Side-chain changes in a minibinder against a bacterial Smr domain-containing protein

A surface that mixes charged side chains, exposed backbone and nonpolar patches poses a problem of exchange: a binder must compensate for the water it displaces from polar groups while also fitting the shape beneath. The site on this target, a bacterial Smr domain-containing protein, was such a surface, spread over helices, strands and loops. Nothing here was measured; every structure and outcome was predicted.

Target sequence: MYAMINEIDLHGMTQIEAVEAFIQYYNRQVKNRDFSRIDVIHGYGSTGEGGALRLRIRSFLARHTDCLSFEPGESFRPGNPGQTLVFPSKALPDALDLLAEEILEYCATAKTLSKISGKFRRHGDVKIQASLKNLEKQGAITSFYKGQYRHYQASTASKH

Starting binder sequence: DAEFIRRLEEVNFKYNRLLREEIAKHGEDAGETLAKKAEYIKLKVAEIKQIKKEHREELERRQQ

The two are predicted to dock like this:
């Protein structure tokens, strides 16, 4: 008999770094068939970044409760608002898959490459263009020229 | 969107509570509890799917 303690400290990371680090850690545990609770440390305020990181992490978790469940640390006694407890059930989509999904949502109406790059600039142009190339290769997004500018539009909006 | 996130959080907490109630009744390892856990996962996924669908439709409406 042994106790498993899975903990990841995201404090001090940017929001994008933290979400990517969490996904990577989480999926490593699930691939190793370790479904133990994960204690996620993110902080909760004071310097302006802890509260924002908490909100970003908990919003991310809420979007993925088909893969996991979670409880805020302050729900326990003694409570800890600087952490969130995550209970995995299955793997999360990786960070590039999630970027691709966001791009498809944004491109429900046609968008220029310039607008796409601006909306997702925090990821960098290399990742954005790689995602668009992969989506186009998969048939999930199409591109066309309107004047001299290339536009992208998601291919899957037929029933809306 | 704050409302969309709130709805997803409510589903998470709803099913956490329902599973805790089953554990309190029958114990964590009981066959009844394991069957309910599997049922709740299916129901939770269906609710999340519907919430995501409604949100996507609302975003499309706003962009027309």
């Amino acid at each position: 008999m042994y106790a498993m303690i899975n903990e990841i400290d995201l404090h001090g990371m940017t929001q994008i770094e933290a979400v990517e680090a969490f996904i990577q850690y989480y999926n490593r545990q699930v691939k190793n068939r370790d479904f133990s609770r994960i204690d996620v440390i993110h902080g909760y305020g004071s310097t302006g970044e802890g509260g924002a990181l908490r909100l970003r992490i908990r919003s991310f978790l809420a979007r993925h409760t088909d893969c996991l469940s979670f409880e805020p640390g302050e729900s326990f006694r003694p409570g800890n608002p600087g952490q969130t407890l995550v209970f995995p059930s299955k793997a999360l989509p990786d960070a590039l898959d999630l970027l691709a999904e966001e791009i498809l949502e944004y491109c429900a109406t046609a968008k220029t490459l310039s607008k796409i790059s601006g909306k997702f600039r925090r990821h960098g142009d290399v990742k954005i263009q790689a995602s668009l190339k992969n989506l186009e290769k998969q048939g999930a997004i199409t591109s066309f020229y309107k004047g001299q500018y290339r536009h992208y539009q998601a291919s899957t909006a037929s029933k809306h | 969107d704050a409302e969309f996130i709130r709805r997803l959080e409510e589903v998470n907490f709803k099913y956490n509570r329902l599973l805790r109630e089953e554990i309190a009744k029958h114990g964590e390892d009981a066959g009844e509890t394991l069957a309910k856990k599997a049922e709740y996962i299916k129901l939770k996924v269906a609710e999340i799917k519907q919430i995501k669908k409604e949100h996507r439709e609302e975003l499309e409406r706003r962009q027309q």

The binder had 64 residues and met the target with two helices. Each trial changed the running best, initially the starting design, and was compared with it.

1. In silico, Asn12Leu sharply lowered affinity for the target. Asn12, in the binder's first helix, had rested against target Thr65 and Phe70 and hydrogen-bonded to the backbone of Phe70, a strand residue. The variant could not be placed reliably on the target. Leucine is similar in size but its side chain cannot hydrogen-bond, so it probably left that backbone without a partner.

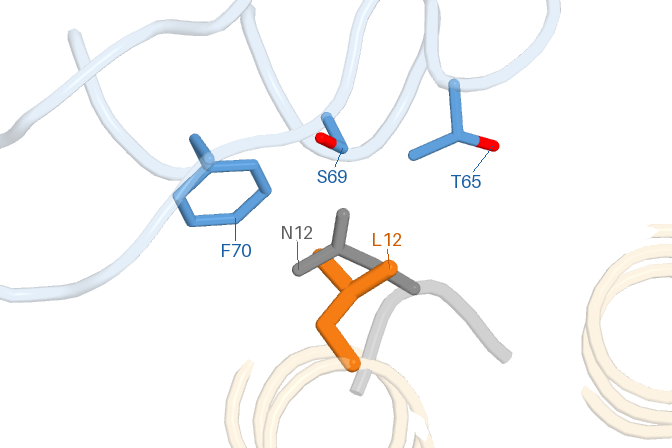
Asn12Leu near target Thr65, Ser69 and Phe70, with the old side chain gray, the new one orange and target residues blue. Only one of the repeated predictions is pictured each time, with dashes for its possible hydrogen bonds; a bond that most other predictions lack is treated as absent in the text.

2. Of the running best and the variant carrying Glu9Arg, Val45Leu and Arg56Asn, the better predicted binder was the running best, by far. Glu9 had grazed target Arg58, Ala62 and Phe70; in the second helix, Val45 had grazed target Asp66 and Arg56 had no regular partner. No dependable binding mode emerged. Repulsion between the new Arg9 and target Arg58 was one possible cause.

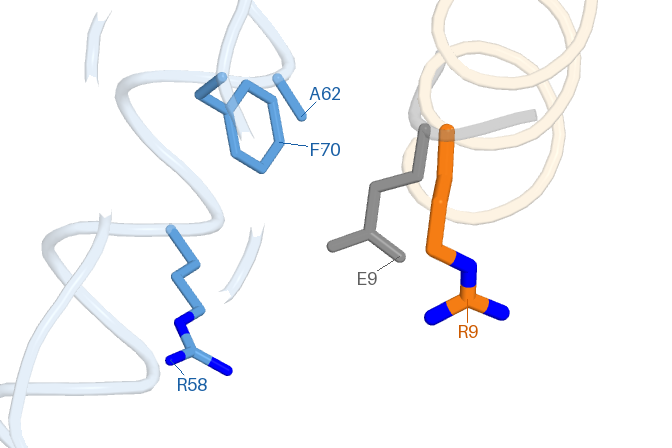
Glu9Arg, overlaid on the earlier pose, near target Arg58, Ala62 and Phe70.

3. With Asn12Asp, Glu60Lys and Gln63Asn in place, the binder was predicted to fall far short of the running best, and its placement became uncertain. Glu60 had no lasting contact, and Gln63 had only brushed target Ala108 and Thr109. Suspicion therefore fell on position 12, where aspartate keeps the shape of asparagine but adds a charge and cannot donate a hydrogen bond.

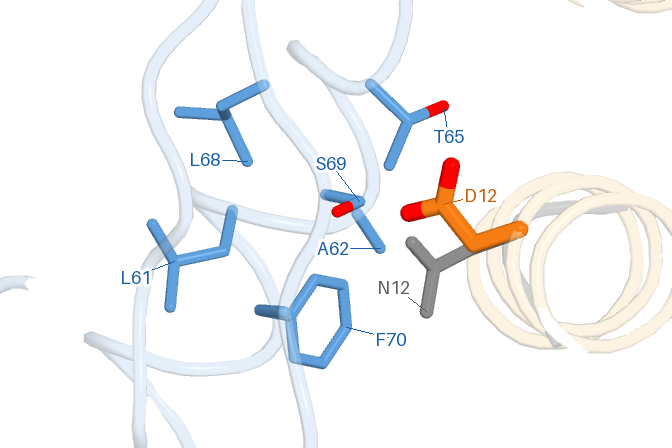
Asn12Asp, overlaid on the earlier pose, near target Ala62, Thr65, Leu68 and Phe70.

4. Together, Asn16Thr, Lys44Asn and Glu60His greatly lowered computed affinity. Asn16, in the first helix, had hydrogen-bonded to target Glu71 and the Phe70 backbone, while Lys44, in the second, had bonded to the backbone of target Thr65 and Leu68. Their shorter replacements may not have reached those partners, although the modelled complex was too uncertain to show this.

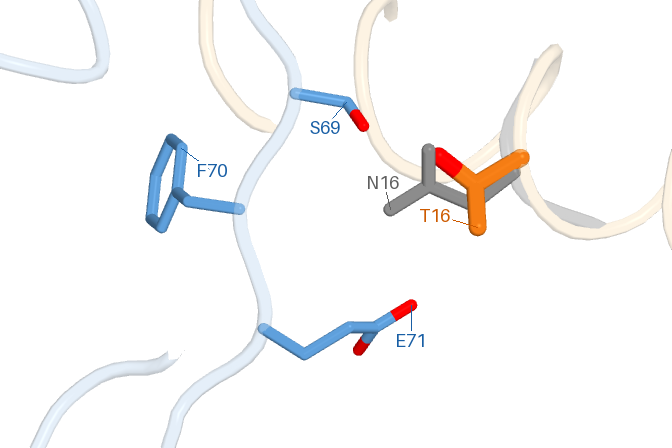
Asn16Thr, overlaid on the earlier pose, near target Ser69, Phe70 and Glu71.

5. Between the running best and the variant with Asn16His and Lys44Met, prediction strongly favored the running best. The same two backbone-binding positions were altered, and no clear arrangement resulted. Methionine has much of lysine's length but lacks the ammonium group that donates to carbonyl oxygens, while histidine replaces a compact amide with a ring. Either could have been responsible.

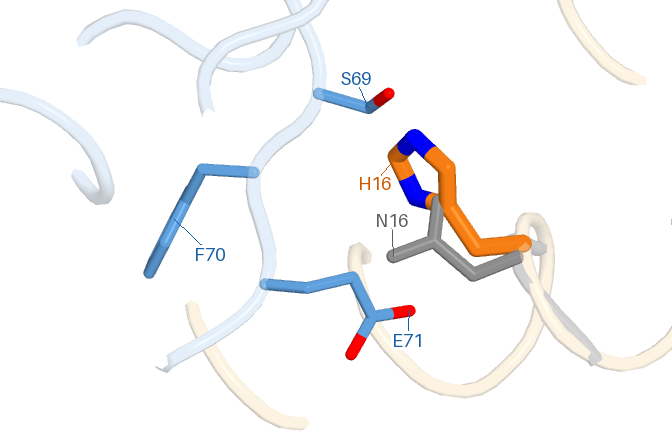
Asn16His, overlaid on the earlier pose, near target Ser69, Phe70 and Glu71.

6. Carrying Phe13Ile, Arg20His and Lys44Glu, the binder was expected to underperform the running best severely. Phe13 had lain against target Phe70 and Pro72, and Arg20 had formed a salt bridge with target Glu71. The variant had no trustworthy placement. A carboxylate at position 44 would plausibly repel the carbonyls that lysine had bound, but the three effects could not be separated.

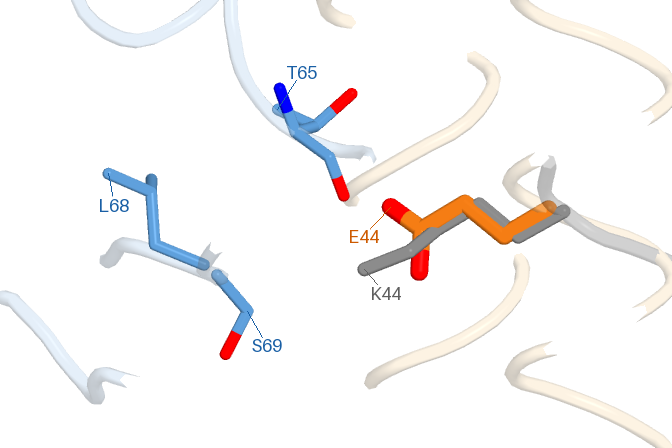
Lys44Glu, overlaid on the earlier pose, near target Thr65, Leu68 and Ser69.

7. In silico, Asn16His alone greatly reduced affinity and left the binding geometry unresolved. This change was thus sufficient for a loss like that in trial 5, even with Lys44 intact. Histidine can hydrogen-bond, but its ring probably could not engage target Glu71 and the Phe70 backbone at the distances and angles available to the amide.

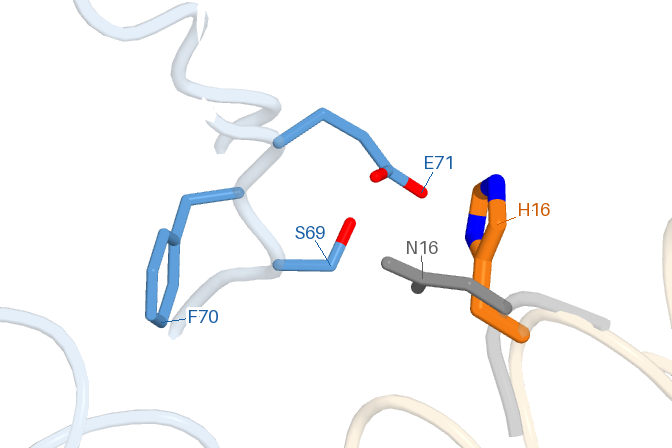
Asn16His, superposed on the earlier pose, beside target Ser69, Phe70 and Glu71.

8. Of the running best and the variant with Phe4Met and Asn16Ser, the better predicted binder was the running best, by a clear but smaller margin than before. Phe4, early in the first helix, had leaned on target Arg63. The new contacts could not be assigned, but methionine lacks a flat aromatic face, and serine may have been too short to bridge target Phe70 and Glu71.

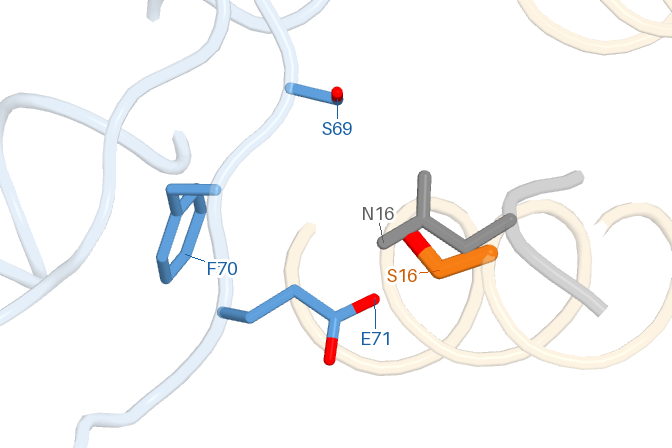
Asn16Ser near target Ser69, Phe70 and Glu71.

9. With Arg20His and Lys52Asp in place, the modelled binder trailed the running best by a wide margin and found no settled position. The changes removed the arginine paired with target Glu71 and the lysine hydrogen-bonded to the backbone of target Arg63. Both reduced positive charge near acidic residues, and Asp52 may have been repelled by target Asp66.

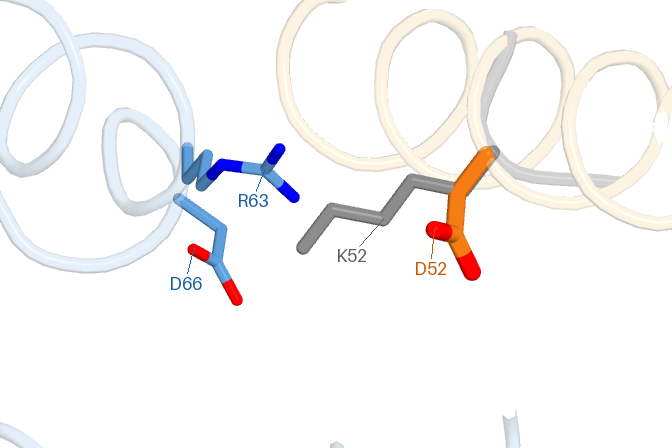
Lys52Asp, overlaid on the earlier pose, near target Arg63 and Asp66.

10. Glu60Ala with Gln63Asn raised computed affinity. Both lay near the end of the second helix. Position 60 had no persistent partner before or after, and position 63 lost its faint contact with target Ala108 and Thr109, so the contacts did not explain the gain. This variant became the running best, with both changes carried forward.

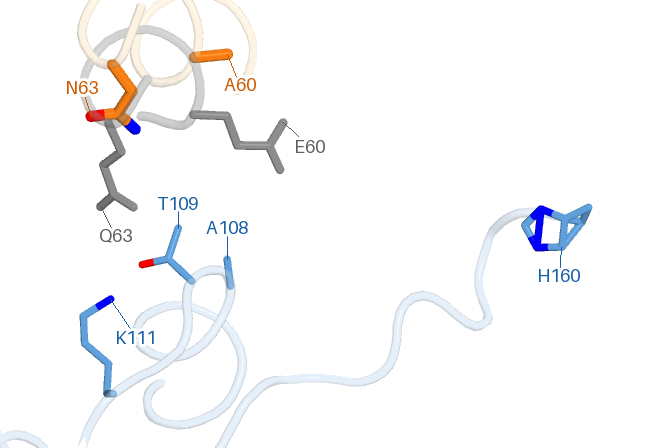
Gln63Asn and Glu60Ala near target Ala108, Thr109, Lys111 and His160.

11. Between the running best and its Lys44Thr variant, the running best was predicted to bind far better. Lys44 had lain along target Thr65 and hydrogen-bonded to the backbone of Thr65 and Leu68; with threonine, no reliable complex formed in the model. This trial isolated position 44, and suggested that a short hydroxyl side chain could not replace a long, positively charged donor.

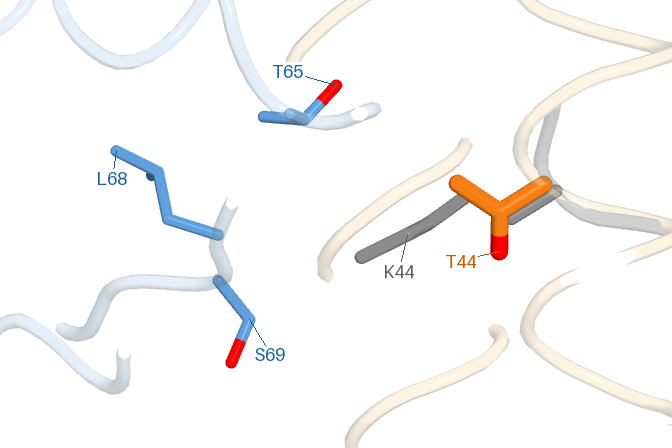
Lys44Thr, overlaid on the earlier pose, near target Thr65, Leu68 and Ser69.

12. With Glu9Asp in place, the binder was predicted to be much weaker than the running best, and its orientation was undetermined. The change kept the charge and removed just one methylene group. The glancing contacts of Glu9 with target Arg58, Ala62 and Phe70 did not account for so large an effect.

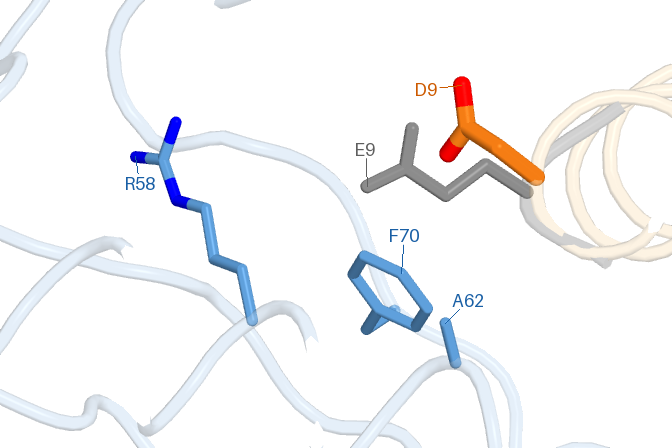
Glu9Asp, overlaid on the earlier pose, near target Arg58, Ala62 and Phe70.

13. In silico, Ile48Val greatly raised affinity. Ile48, between Lys44 and Lys52 on the second helix, had sat against target Thr65, whereas valine only skimmed Thr65 and Asp66. Lighter contact did not itself explain the gain, though the smaller branched side chain may have let the helix and its lysines settle more comfortably. Val48 was carried forward in the new running best.

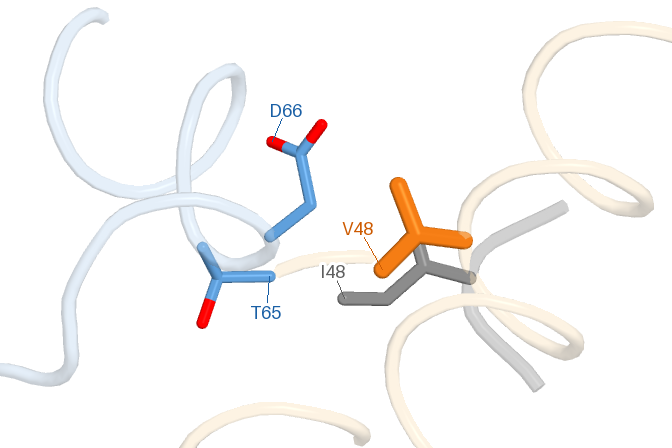
Ile48Val near target Thr65 and Asp66.

14. Of the running best and the variant with Leu8Arg, Asn12Leu and Lys52Tyr, the running best was by far the better computed binder. The variant had no credible placement. Leu8 had nestled against target Ala62 and Arg63, where arginine would bring like charges together, and tyrosine removed the amine bonded to the Arg63 backbone. Asn12Leu had already been very damaging alone, so the cost of its companions remained unknown.

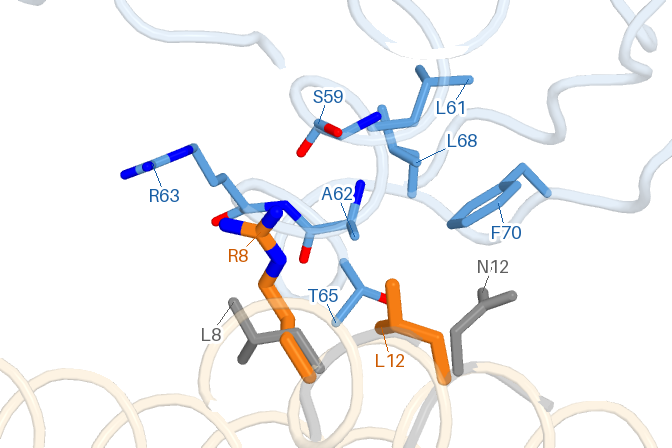
Leu8Arg and Asn12Leu, overlaid on the earlier pose, near target Ala62, Arg63, Thr65 and Phe70.

15. With Arg20Lys, Leu43Gln and Arg56Phe in place, the binder was predicted to outbind the running best. Arg56 had lacked a stable partner, but Phe56 lay against target Ala108, Ala154 and Thr156. Nearby, binder His55 gained a hydrogen bond to target Glu105, and Leu59 settled against the same residue. Position 20 lost its salt bridge to target Glu71, Lys44 lost its packing against target Thr65, and position 43 stayed out of contact. Covering small, largely nonpolar side chains with an aromatic ring plausibly outweighed the losses, although Arg56Phe was never tested alone. All three changes were carried forward.

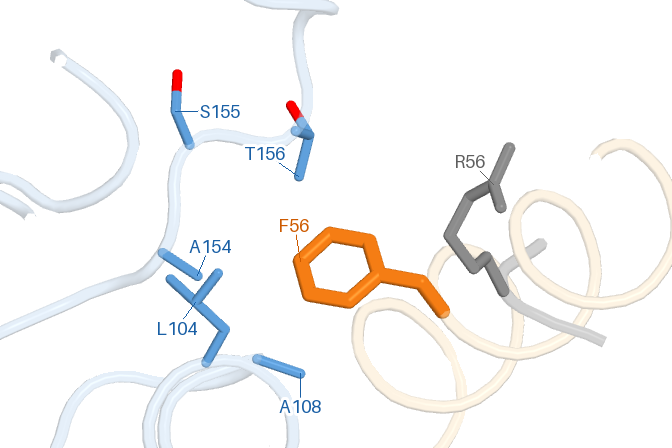
Arg56Phe near target Leu104, Ala108, Ala154, Ser155 and Thr156.

16. Asn16Trp with Lys49Asn steeply lowered computed affinity and left no well-defined complex. Lys49 had made only fleeting contact with target His160, whereas Asn16 had still bonded to target Glu71 and the Phe70 backbone. The bulky indole was the likelier cause, consistent with a need for asparagine's particular geometry, since variants with smaller replacements had also lost ground.

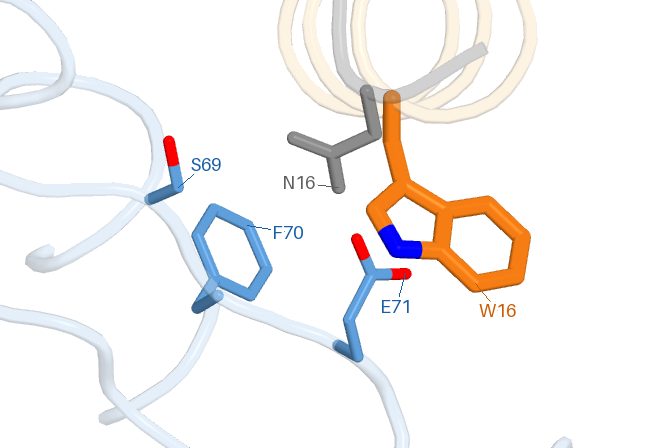
Asn16Trp near target Ser69, Phe70 and Glu71.

17. Between the running best and the variant with Gln43Leu and Lys44Met, prediction heavily favored the running best, and the variant's position was doubtful. Gln43Leu merely restored a noncontacting residue that earlier designs had tolerated. The loss therefore probably came from methionine's inability to replace the hydrogen bonds of Lys44 to target Thr65 and Leu68.

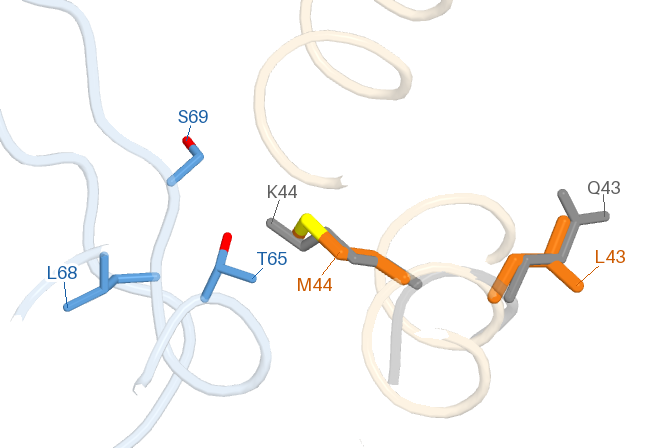
Lys44Met and Gln43Leu, overlaid on the earlier pose, with target Thr65, Leu68 and Ser69.

18. With Asp29Asn, His55Arg and Ala60Lys in place, the binder was expected roughly to match the running best. Position 29, in the binder's loop, engaged nothing consistently in either form. Arg55 only brushed target Glu105, to which histidine had hydrogen-bonded, while Lys60 made firmer contact with target Ala108 and Phe56 also reached target Ala157. Small gains and losses may have cancelled, and the changes were not kept.

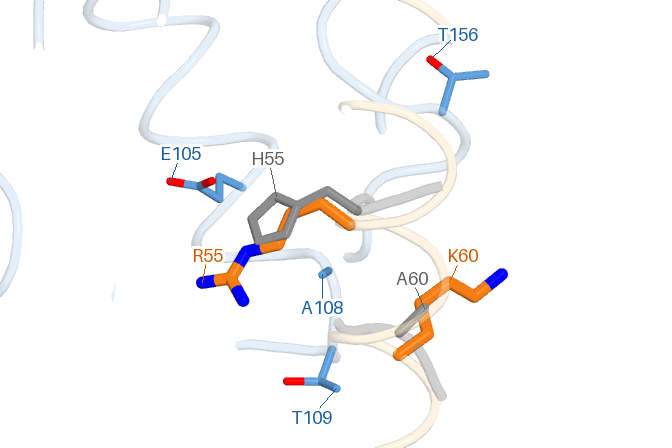
Ala60Lys and His55Arg near target Glu105, Ala108, Thr109 and Thr156.

19. In silico, Lys49Asn with Lys52Asp greatly lowered affinity, leaving no interpretable contacts. Lys49 had scarcely met target His160, but Lys52 by now had a salt bridge to target Asp66 as well as its bond to the Arg63 backbone. Aspartate could supply neither, which made it the likelier cause, though neither change was tested alone.

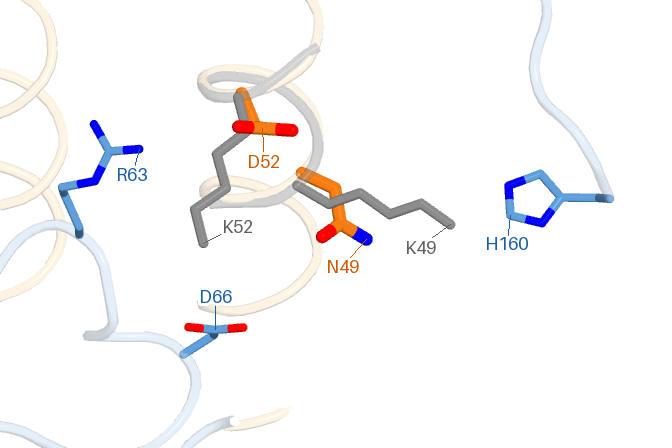
Lys52Asp and Lys49Asn, overlaid on the earlier pose, near target Arg63, Asp66 and His160.

The best design overall was the variant from trial 15, which carried Arg20Lys, Leu43Gln, Ile48Val, Arg56Phe, Glu60Ala and Gln63Asn. It was predicted to bind far better than the start, and its interface was modelled with confidence.

Final binder sequence: DAEFIRRLEEVNFKYNRLLKEEIAKHGEDAGETLAKKAEYIKQKVAEVKQIKKEHFEELARRNQ

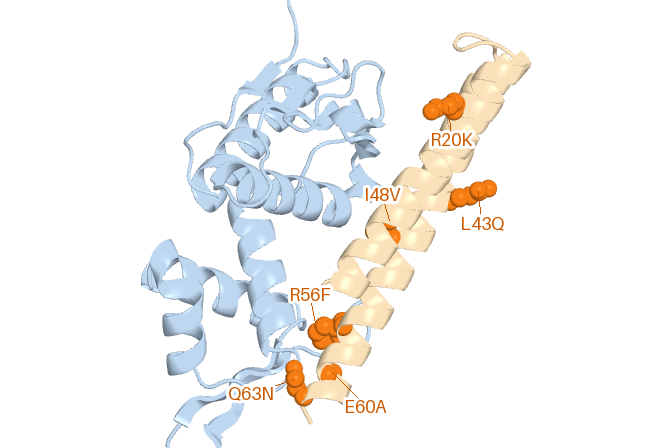
The whole final complex, with the target pale blue, the binder pale orange and side chains that differ from the start as orange spheres.

Above all, the predictions favored a binder that satisfied the target's exposed backbone. That meant asparagines at positions 12 and 16 for target Phe70, and lysine at 44 for target Thr65 and Leu68; a single change at each caused a large predicted loss. Lysine also appeared preferable at 52, facing target Arg63 and Asp66, although that evidence came from combined changes.

Around this polar core, the predictions favored well-fitted nonpolar side chains. Binder Ile5 and Leu8 lay along the target helix bearing Arg63, Phe13 met target Pro72, and Val45 and Val48 rested against target Asp66, with valine much preferred to isoleucine at 48. The favored design also extended its second helix's contacts, placing Phe56 on the patch around target Ala108 and Ala154, and His55 and Leu59 against target Glu105. It managed without a salt bridge from position 20.

The predictions argued against replacing either asparagine, even with another polar residue, against removing the long, positive side chains at 44 and 52, and against shortening Glu9, however light its contacts looked.